# Mutating an antibody Fv against the ribonuclease P protein component

Target, the ribonuclease P protein component from Rhizobiaceae: MSEEDNKKPVGRLKSRSQFLVVRNGERRKGPLFLLEVLNRNDVTLIPRIGFTVTKKQGDAVRRNRIRRRLKEAVRLSAKKILKPGHDYVIIAKRDVLFASFEDLCTHFIERVN

Starting Fv: VH: EVQLVESGGGLVQPDGSLRLSCAVSGYSIKPYLRDNWIRQTPGKGLEWVASVGIYGSTDYNPSVKGRITISRDGSKNTFYLQMNSLRAEDTAVYYCAKSAILDGGEFLDVWGQGTLVTVSS VL: DIQLTQSPSSLSASVGDRVTITCRASKSVGGNISNFLNWYQQKPGRAPKLLIYAASTLQSGVPSRFSGSGSGTDFTLTISSLQPEDFATYYCQQSGFDSYTFGQGTKVEIK

Co-folded model of the target and the binder:
């Protein structure tokens, strides 16, 4: 297996209907976020990931910072750990702002596995 | 092993206030997620009241929101439940408990022995 | 909001009997709550004690006669051979959302 096999493309969930479908999947709770996981039962499909940060978590500036921290943690590891044919949604909490970046990455990897 | 001991219960008048304390001692390798207050009555059974997470976020049962505040003093290994505007339905045994997280799950791992709060007319 | 309904509310049994208690989630919120469905035992005058977490994982120190099963919204606690110390009230509980919810309890009494 070449290194290029470990860099599979990862798509993004973008539409409301895609998020609603994933909401019916498995839930995996962590200290910083809830992960929703949906197996689409087709390993030929690229994995997709989406992010939700509700207004409860803060103003627009804080919510954007939460999103950015999560996207960066995901970018470093997602292609290696996300499973084909699966959709993922991270439902983030404000606590993301206060954890170390190392902890954020660790919690993400643990929830996916 | 972690141990929890509640204190501060007792008799209080309607519309009164009371502060419960939960003293935390001992050690565990388990990753605890939240500190909690759970109450129990013969009529309603077990009811979650409030939680505070390891990074300071709080969650409340809607039935008590606005009247009850959970807080933590990390320097004293203690967390609290401040109860204001007390009503007859707040009469219960109050437990403190710690949530553990393991394998993506969450459960109430360690419980105190409970403290009775009685709101008399 | 999610409600948990246990069945039965009470039962009488003899030492050695096989006992089955069910817990059903009432809300059709998406997702399987198996990772967050827990069972507790409570004896009079005492705090609840964790028996099973994540639907089926036995807590350390809990006898192997206790087992849990189920997924989605339907869950079961089984005691394979009831012992005198097992007469208690049993609760299911979920922690898959921001709030925790308990079932109403199942009292297991000696016959």
């Amino acid at each position: 297996m070449s290194e290029e096999d470990n860099k599979k493309p990862v798509g993004r969930l973008k539409s409301r209907s895609q998020f609603l479908v994933v909401r019916n999947g498995e839930r995996r709770k962590g200290p910083l976020f809830l992960l929703e996981v949906l197996n689409r039962n087709d390993v030929t499909l690229i994995p997709r990931i989406g992010f939700t940060v509700t207004k409860k978590q803060g103003d627009a500036v804080r919510r954007n910072r939460i999103r950015r921290r999560l996207k960066e943690a995901v970018r470093l590891s997602a292609k290696k750990i996300l499973k084909p044919g699966h959709d993922y949604v991270i439902i983030a909490k404000r606590d993301v702002l206060f954890a170390s970046f190392e902890d954020l990455c660790t919690h993400f990897i643990e929830r996916v596995n | 092993e972690v141990q929890l001991v509640e204190s501060g219960g007792g008799l209080v008048q309607p519309d009164g206030s009371l502060r419960l304390s939960c003293a935390v001692s001992g050690y565990s390798i388990k990753p605890y997620l939240r500190d909690n207050w759970i109450r129990q009555t013969p009529g309603k059974g077990l009811e979650w009241v409030a939680s505070v997470g390891i990074y300071g976020s709080t969650d409340y049962n809607p039935s008590v929101k606005g009247r009850i505040t959970i807080s933590r003093d990390g320097s004293k290994n203690t967390f609290y439940l401040q109860m204001n505007s007390l009503r007859a339905e707040d009469t219960a045994v109050y437990y403190c408990a710690k949530s553990a997280i393991l394998d993506g799950g969450e459960f109430l791992d360690v419980w105190g022995q409970g403290t009775l709060v009685t709101v008399s007319s | 909001d999610i409600q948990l309904t246990q069945s039965p509310s009470s039962l009488s049994a003899s030492v050695g009997d096989r006992v089955t208690i069910t817990c059903r989630a009432s809300k059709s919120v998406g997702g399987n709550i198996s990772n967050f469905l827990n069972w507790y035992q409570q004896k009079p005058g005492r705090a609840p004690k964790l028996l099973i977490y994540a639907a089926s994982t036995l807590q350390s120190g809990v006898p192997s006669r206790f087992s849990g099963s189920g997924s989605g919204t339907d869950f079961t606690l089984t005691i394979s051979s009831l012992q005198p110390e097992d007469f208690a009230t049993y609760y299911c509980q979920q922690s898959g959302f921001d709030s925790y919810t308990f079932g109403q309890g199942t009292k297991v009494e000696i016959k």

The site was largely basic. The target's R27 and K29 lay on a strand leading into a loop at G30, P31 and L32, with K56, K93 and a helix bearing D95 nearby. The binder's light chain (LC) mainly met R27, K29 and K56, while its heavy chain (HC) covered K29, the loop and the region around D95.

Binder residues carry an HC or LC prefix and are numbered sequentially along each chain; unprefixed residues are the target's. All structures and changes in binding described here were predicted, not measured.

## 1. LC D98->V

From what the model says, LC D98->V likely diminished binding severely. The aspartate in CDR-L3 had formed a salt bridge with K56, which valine cannot do. The variant could not be placed reliably on the target, suggesting that this polar contact mattered.

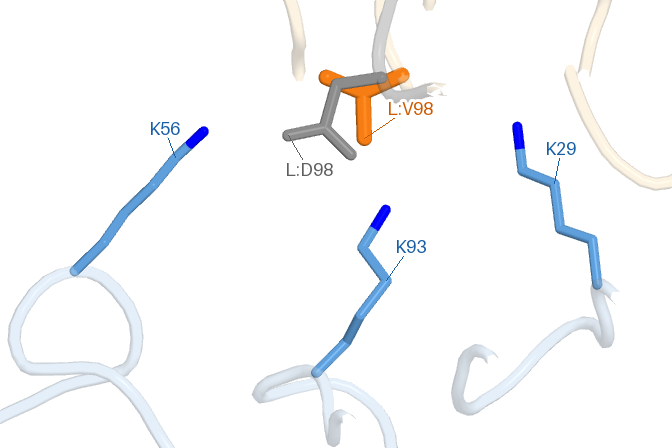
LC D98->V overlaid on the earlier pose near K29, K56 and K93, with the old side chain gray, the new one orange and target residues blue. The close-ups each come from a single predicted structure, whose polar contacts are dashed; the description keeps to bonds found in a majority of the models.

## 2. HC L33->V + LC N32->Y

Binding-wise, the HC L33->V + LC N32->Y variant was predicted to be badly impaired. HC L33 in CDR-H1 had rested against P31, and LC N32 in CDR-L1 had only grazed E26 and R27. No dependable complex emerged, and the effects of the shorter valine and bulkier tyrosine could not be separated.

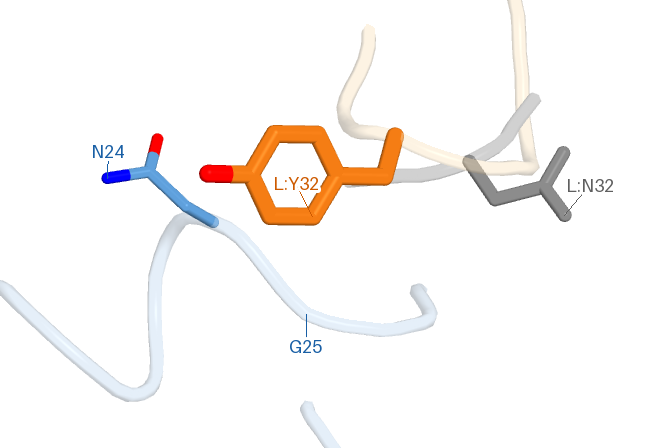
LC N32->Y beside N24 and G25.

## 3. HC Y55->K

HC Y55->K rendered the binder far less potent at binding the target, by prediction. The CDR-H2 tyrosine had lain against L32, D95 and A99. Lysine left the binding mode uncertain, perhaps because a flexible, charged chain could not replace a broad ring on partly nonpolar surface.

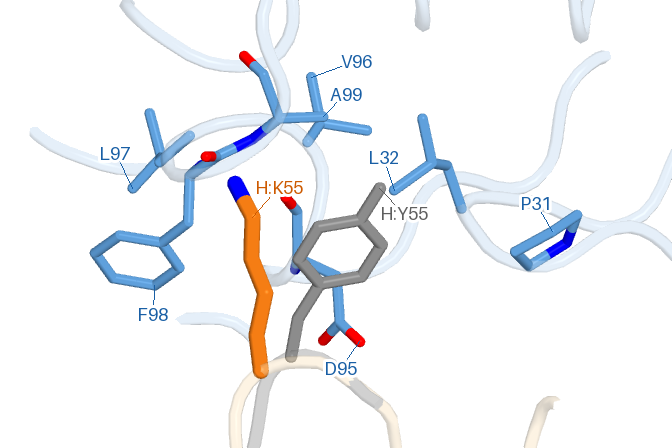
HC Y55->K overlaid on the earlier pose, with P31, L32, D95, F98 and A99.

## 4. HC I101->F

As a variant of the running best, still the starting Fv, HC I101->F was a much stronger predicted binder and was carried forward. Isoleucine in CDR-H3 had contacted only G30, whereas phenylalanine spanned K29, G30 and P31. Glycine leaves backbone exposed, which plausibly suited a flat ring.

Elsewhere, LC F36 reached L34, and LC N35 gained a hydrogen bond to the R27 backbone as LC G96 lost one. HC R34 also no longer sat near the like-charged K29, so the gain may have reflected more than the ring's own contacts.

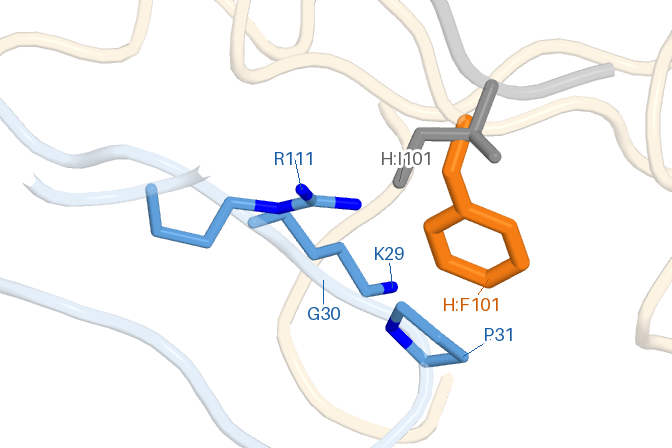
HC I101->F with K29, G30 and P31.

## 5. LC N32->W

Variant LC N32->W gave a predicted affinity loss. The asparagine had merely brushed G25 and R27. Tryptophan settled against E26, but LC N35 lost its hydrogen bond to that residue. The added bulk may have cost more in polar contact than it supplied in packing.

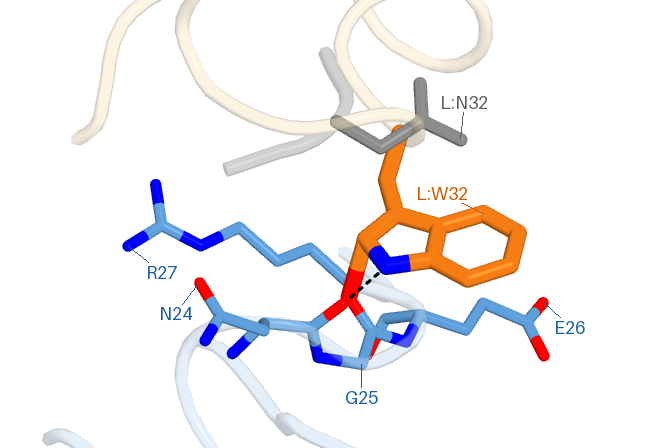
LC N32->W with N24, G25, E26 and R27.

## 6. LC G31->N

From what the model says, LC G31->N likely enhanced binding, and it joined HC F101 in the running best. The CDR-L1 glycine had scarcely reached R23. Asparagine hydrogen-bonded to the backbone of R23 and G25 and leaned on N24, its amide apparently suiting the exposed backbone where the helix ends.

LC I33 also came against G25 and E26, and HC Y55 against D103. The gain came despite losing the HC D59 salt bridge with K93 and the LC N35 hydrogen bonds to E26 and R27.

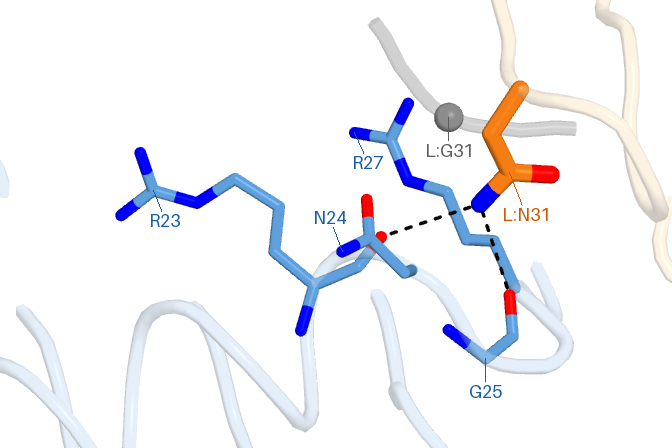
LC G31->N with R23, N24, G25 and R27.

## 7. HC Y55->L + HC G56->L

Binding-wise, the HC Y55->L + HC G56->L variant was computed to be severely impaired. By now HC Y55 covered L32, D95, F98, A99 and D103 and hydrogen-bonded to D103, while HC G56 skimmed D95. The variant had no trustworthy pose. Losing the tyrosine, crowding the glycine's position or both could have been responsible.

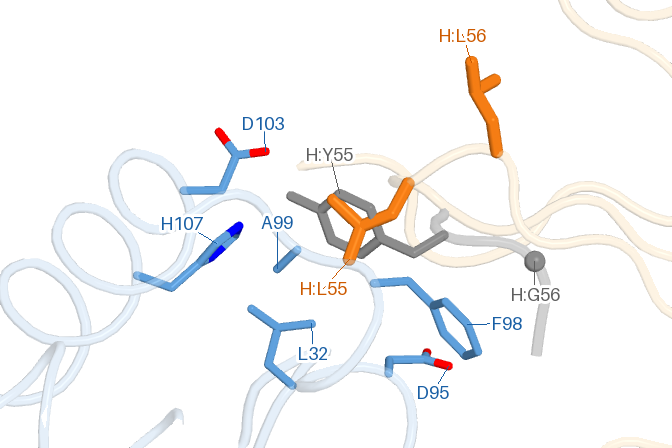
HC Y55->L + HC G56->L with L32, D95, F98, A99, D103 and H107.

## 8. HC F101->I

HC F101->I left the binder about as potent as before in the prediction, and phenylalanine was retained. Isoleucine kept K29 and G30 but not P31. HC G104 lost its backbone hydrogen bond with K29, and LC F36 lost L34. In exchange, HC Y55 gained packing and a hydrogen bond with H107, and HC R34 moved clear of K93.

These shifts may have cancelled out. The large advantage of phenylalanine in trial 4 thus appeared to depend on context, since it did not recur with LC N31 present.

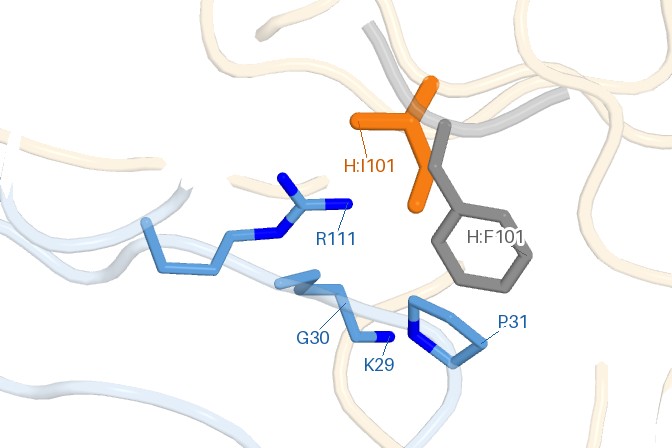
HC F101->I with K29, G30 and P31.

## 9. HC Y55->H

As a variant of the running best, HC Y55->H was a far weaker predicted binder, with no reliable placement. Histidine kept an aromatic ring, but a smaller, more polar one. It probably could not both cover the L32, F98 and A99 patch and reach D103 as tyrosine had.

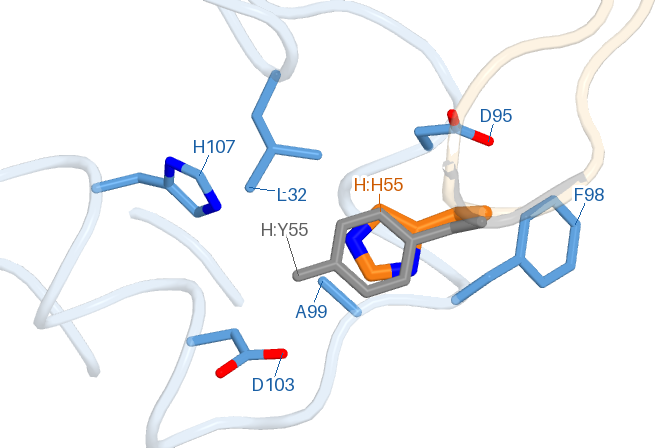
HC Y55->H overlaid on the earlier pose, with L32, D95, F98, A99, D103 and H107.

## 10. HC Y55->Q

Variant HC Y55->Q showed a large predicted affinity loss, and its pose was again unresolved. Glutamine can hydrogen-bond but has no ring to lay against L32 and F98. Together with lysine and histidine, this suggested that polar groups alone could not stand in for tyrosine's size and shape.

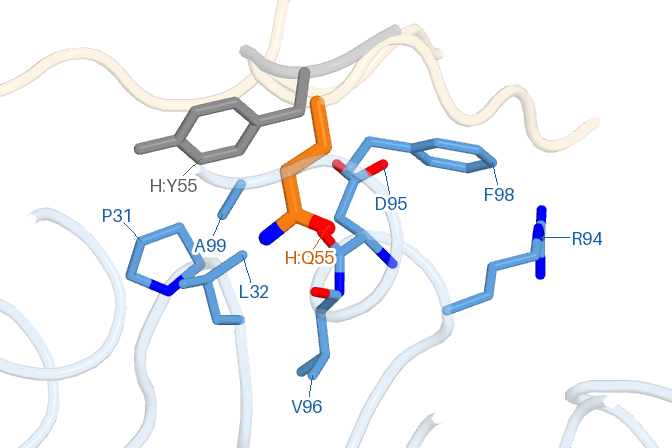
HC Y55->Q overlaid on the earlier pose, with P31, L32, D95, F98 and A99.

## 11. LC S34->G

From what the model says, LC S34->G likely diminished binding. The CDR-L1 serine had touched R27 and hydrogen-bonded to its backbone; glycine made no lasting contact. LC N31 also lost its hydrogen bonds to R23 and G25, and HC Y55 its packing on D103. Recovering the bonds from HC D59 to K93 and LC N35 to R27 did not compensate. The serine may have helped hold its loop in position.

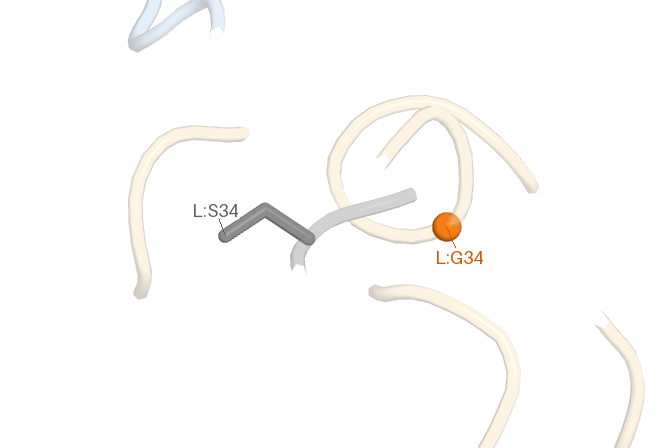
LC S34->G with the old binder overlaid on the new pose and no target residue near enough to draw.

## 12. LC D98->R

Binding-wise, the LC D98->R variant was predicted to be heavily impaired. The aspartate had packed and formed a salt bridge with K56 while hydrogen-bonding to Q57. Arginine gave no credible complex. Charge repulsion was plausible, although the valine result suggested that simply removing the aspartate was already costly.

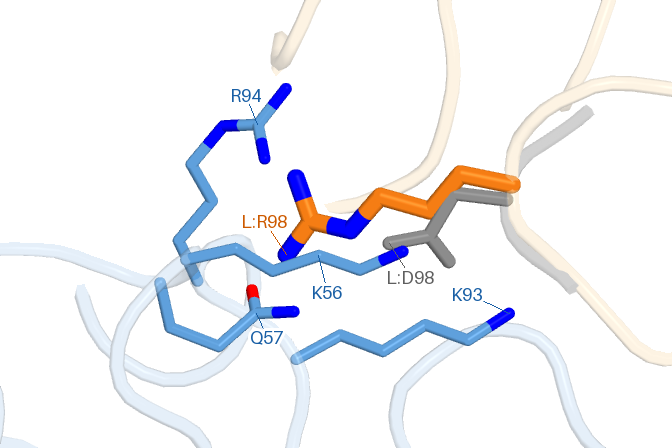
LC D98->R overlaid on the earlier pose, with K56, Q57, K93 and R94.

## 13. LC F36->Y

LC F36->Y rendered the binder much less potent in the modelled interaction. The CDR-L1 phenylalanine had nestled against R27, K29 and L34. Tyrosine kept R27 and K29 and added a hydrogen bond to the R27 backbone, but lost L34. The hydroxyl may have fitted poorly in this snug spot, though the contacts did not explain so large a drop.

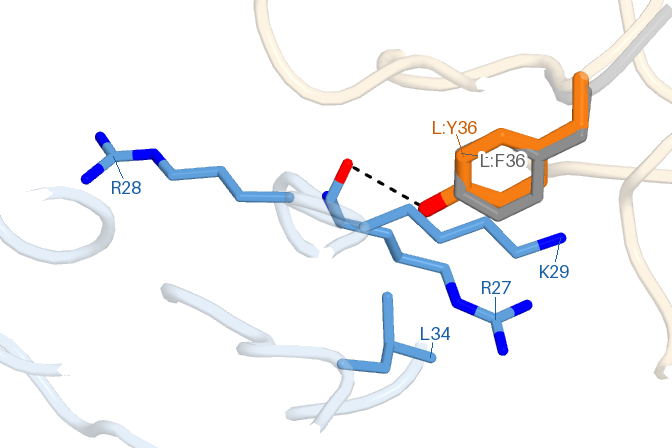
LC F36->Y with R27, R28, K29 and L34.

## 14. LC N31->S

As a variant of the running best, LC N31->S was expected to be a weaker binder. Serine only grazed N24 and lacked asparagine's hydrogen bonds to R23 and G25. LC I33 also left G25 and E26, and LC S34 lost its bond to the R27 backbone. Like glycine, serine seemed too short to secure this edge of the interface.

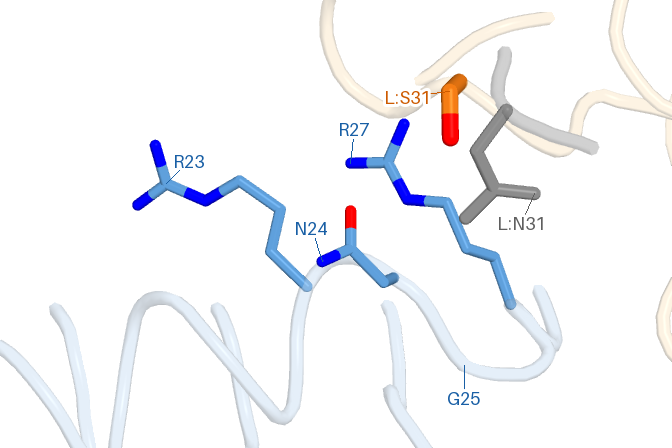
LC N31->S with R23, N24, G25 and R27.

## 15. LC G30->Q + LC N31->R

Variant LC G30->Q + LC N31->R brought a steep predicted affinity loss, with no settled pose. LC G30 had only lightly contacted R27. The pair removed a flexible glycine and replaced the backbone-binding amide with a positive charge near R23 and R27. Either change might have been responsible.

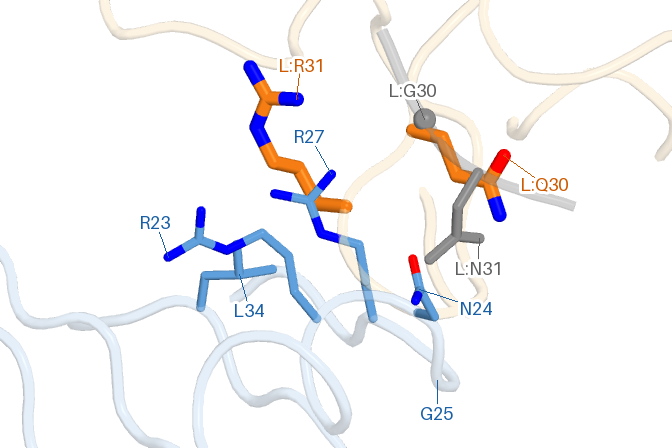
LC G30->Q + LC N31->R overlaid on the earlier pose, with R23, N24, G25 and R27.

## 16. HC S57->W + HC F101->D

From what the model says, HC S57->W + HC F101->D likely diminished binding sharply. The CDR-H2 serine had sat against R94 and hydrogen-bonded to D95 through both side chain and backbone, while HC F101 had covered K29 to P31. The variant could not be positioned with confidence. Bulk at the first position and charge at the second were both plausible causes, but neither was tested alone.

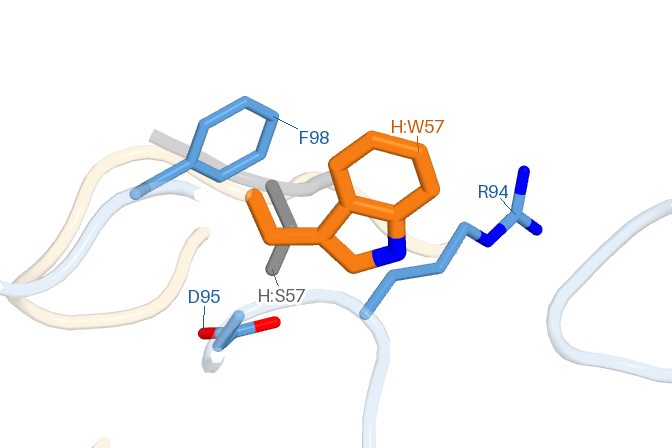
HC S57->W with R94, D95 and F98.

## 17. HC R34->N + LC G96->E

Binding-wise, the HC R34->N + LC G96->E variant was predicted to be improved, and both mutations were kept. HC R34 in CDR-H1 had sat near the like-charged K93, whereas asparagine made no persistent contact. LC G96 in CDR-L3 had just skirted K29, and glutamate formed a salt bridge with R27.

HC Y32 also came against P31 and H107 and hydrogen-bonded to E110, while HC L33 left P31. Both mutations made the binder less positive opposite a basic surface, a likely reason for the gain, but neither could be credited individually.

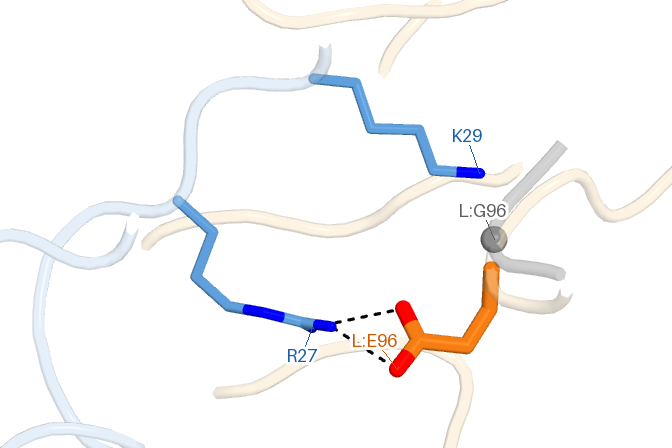
LC G96->E with R27 and K29.

## The resulting design

The best design overall carried HC R34->N + HC I101->F + LC G31->N + LC G96->E. It was predicted to bind far better than the starting Fv, with a confidently modelled interface.

Final Fv: VH: EVQLVESGGGLVQPDGSLRLSCAVSGYSIKPYLNDNWIRQTPGKGLEWVASVGIYGSTDYNPSVKGRITISRDGSKNTFYLQMNSLRAEDTAVYYCAKSAFLDGGEFLDVWGQGTLVTVSS VL: DIQLTQSPSSLSASVGDRVTITCRASKSVGNNISNFLNWYQQKPGRAPKLLIYAASTLQSGVPSRFSGSGSGTDFTLTISSLQPEDFATYYCQQSEFDSYTFGQGTKVEIK

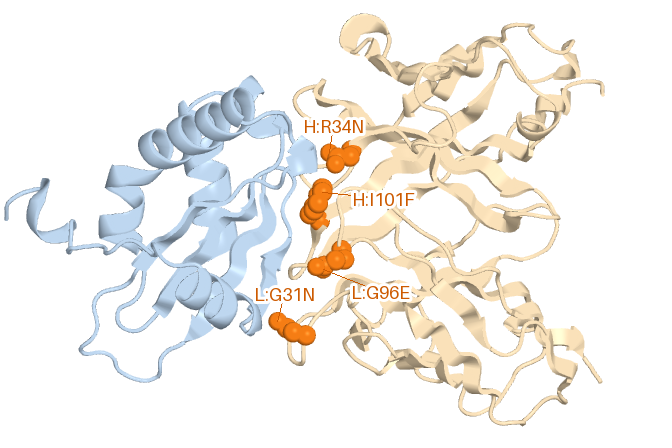
The whole final complex, with the target pale blue, the binder pale orange and side chains that differ from the start as orange spheres.

## What this target wants from a binder

The predictions favored acidic side chains opposite the basic residues: LC D98 by K56 and Q57 and, with less direct evidence, LC E96 at R27, HC E106 at K29 and HC D59 at R94. They favored a neutral residue at HC position 34, though this was only tested alongside LC E96.

Particular aromatics carried the packing: tyrosine at HC position 55 across L32, F98, A99 and D103, and phenylalanine at LC position 36 against R27, K29 and L34. HC position 101 suited a hydrophobic residue over G30, with phenylalanine ahead of or level with isoleucine. Along the exposed backbone from R23 to R27, the predictions favored the compact polar side chains of LC N31 and LC S34.

They argued against replacing HC Y55 or LC D98, adding a hydroxyl to LC F36, shortening LC N31 or LC S34, and putting a large ring at LC position 32. Every variant that introduced lysine or arginine was also predicted to bind far worse, although each gave up an existing contact as well.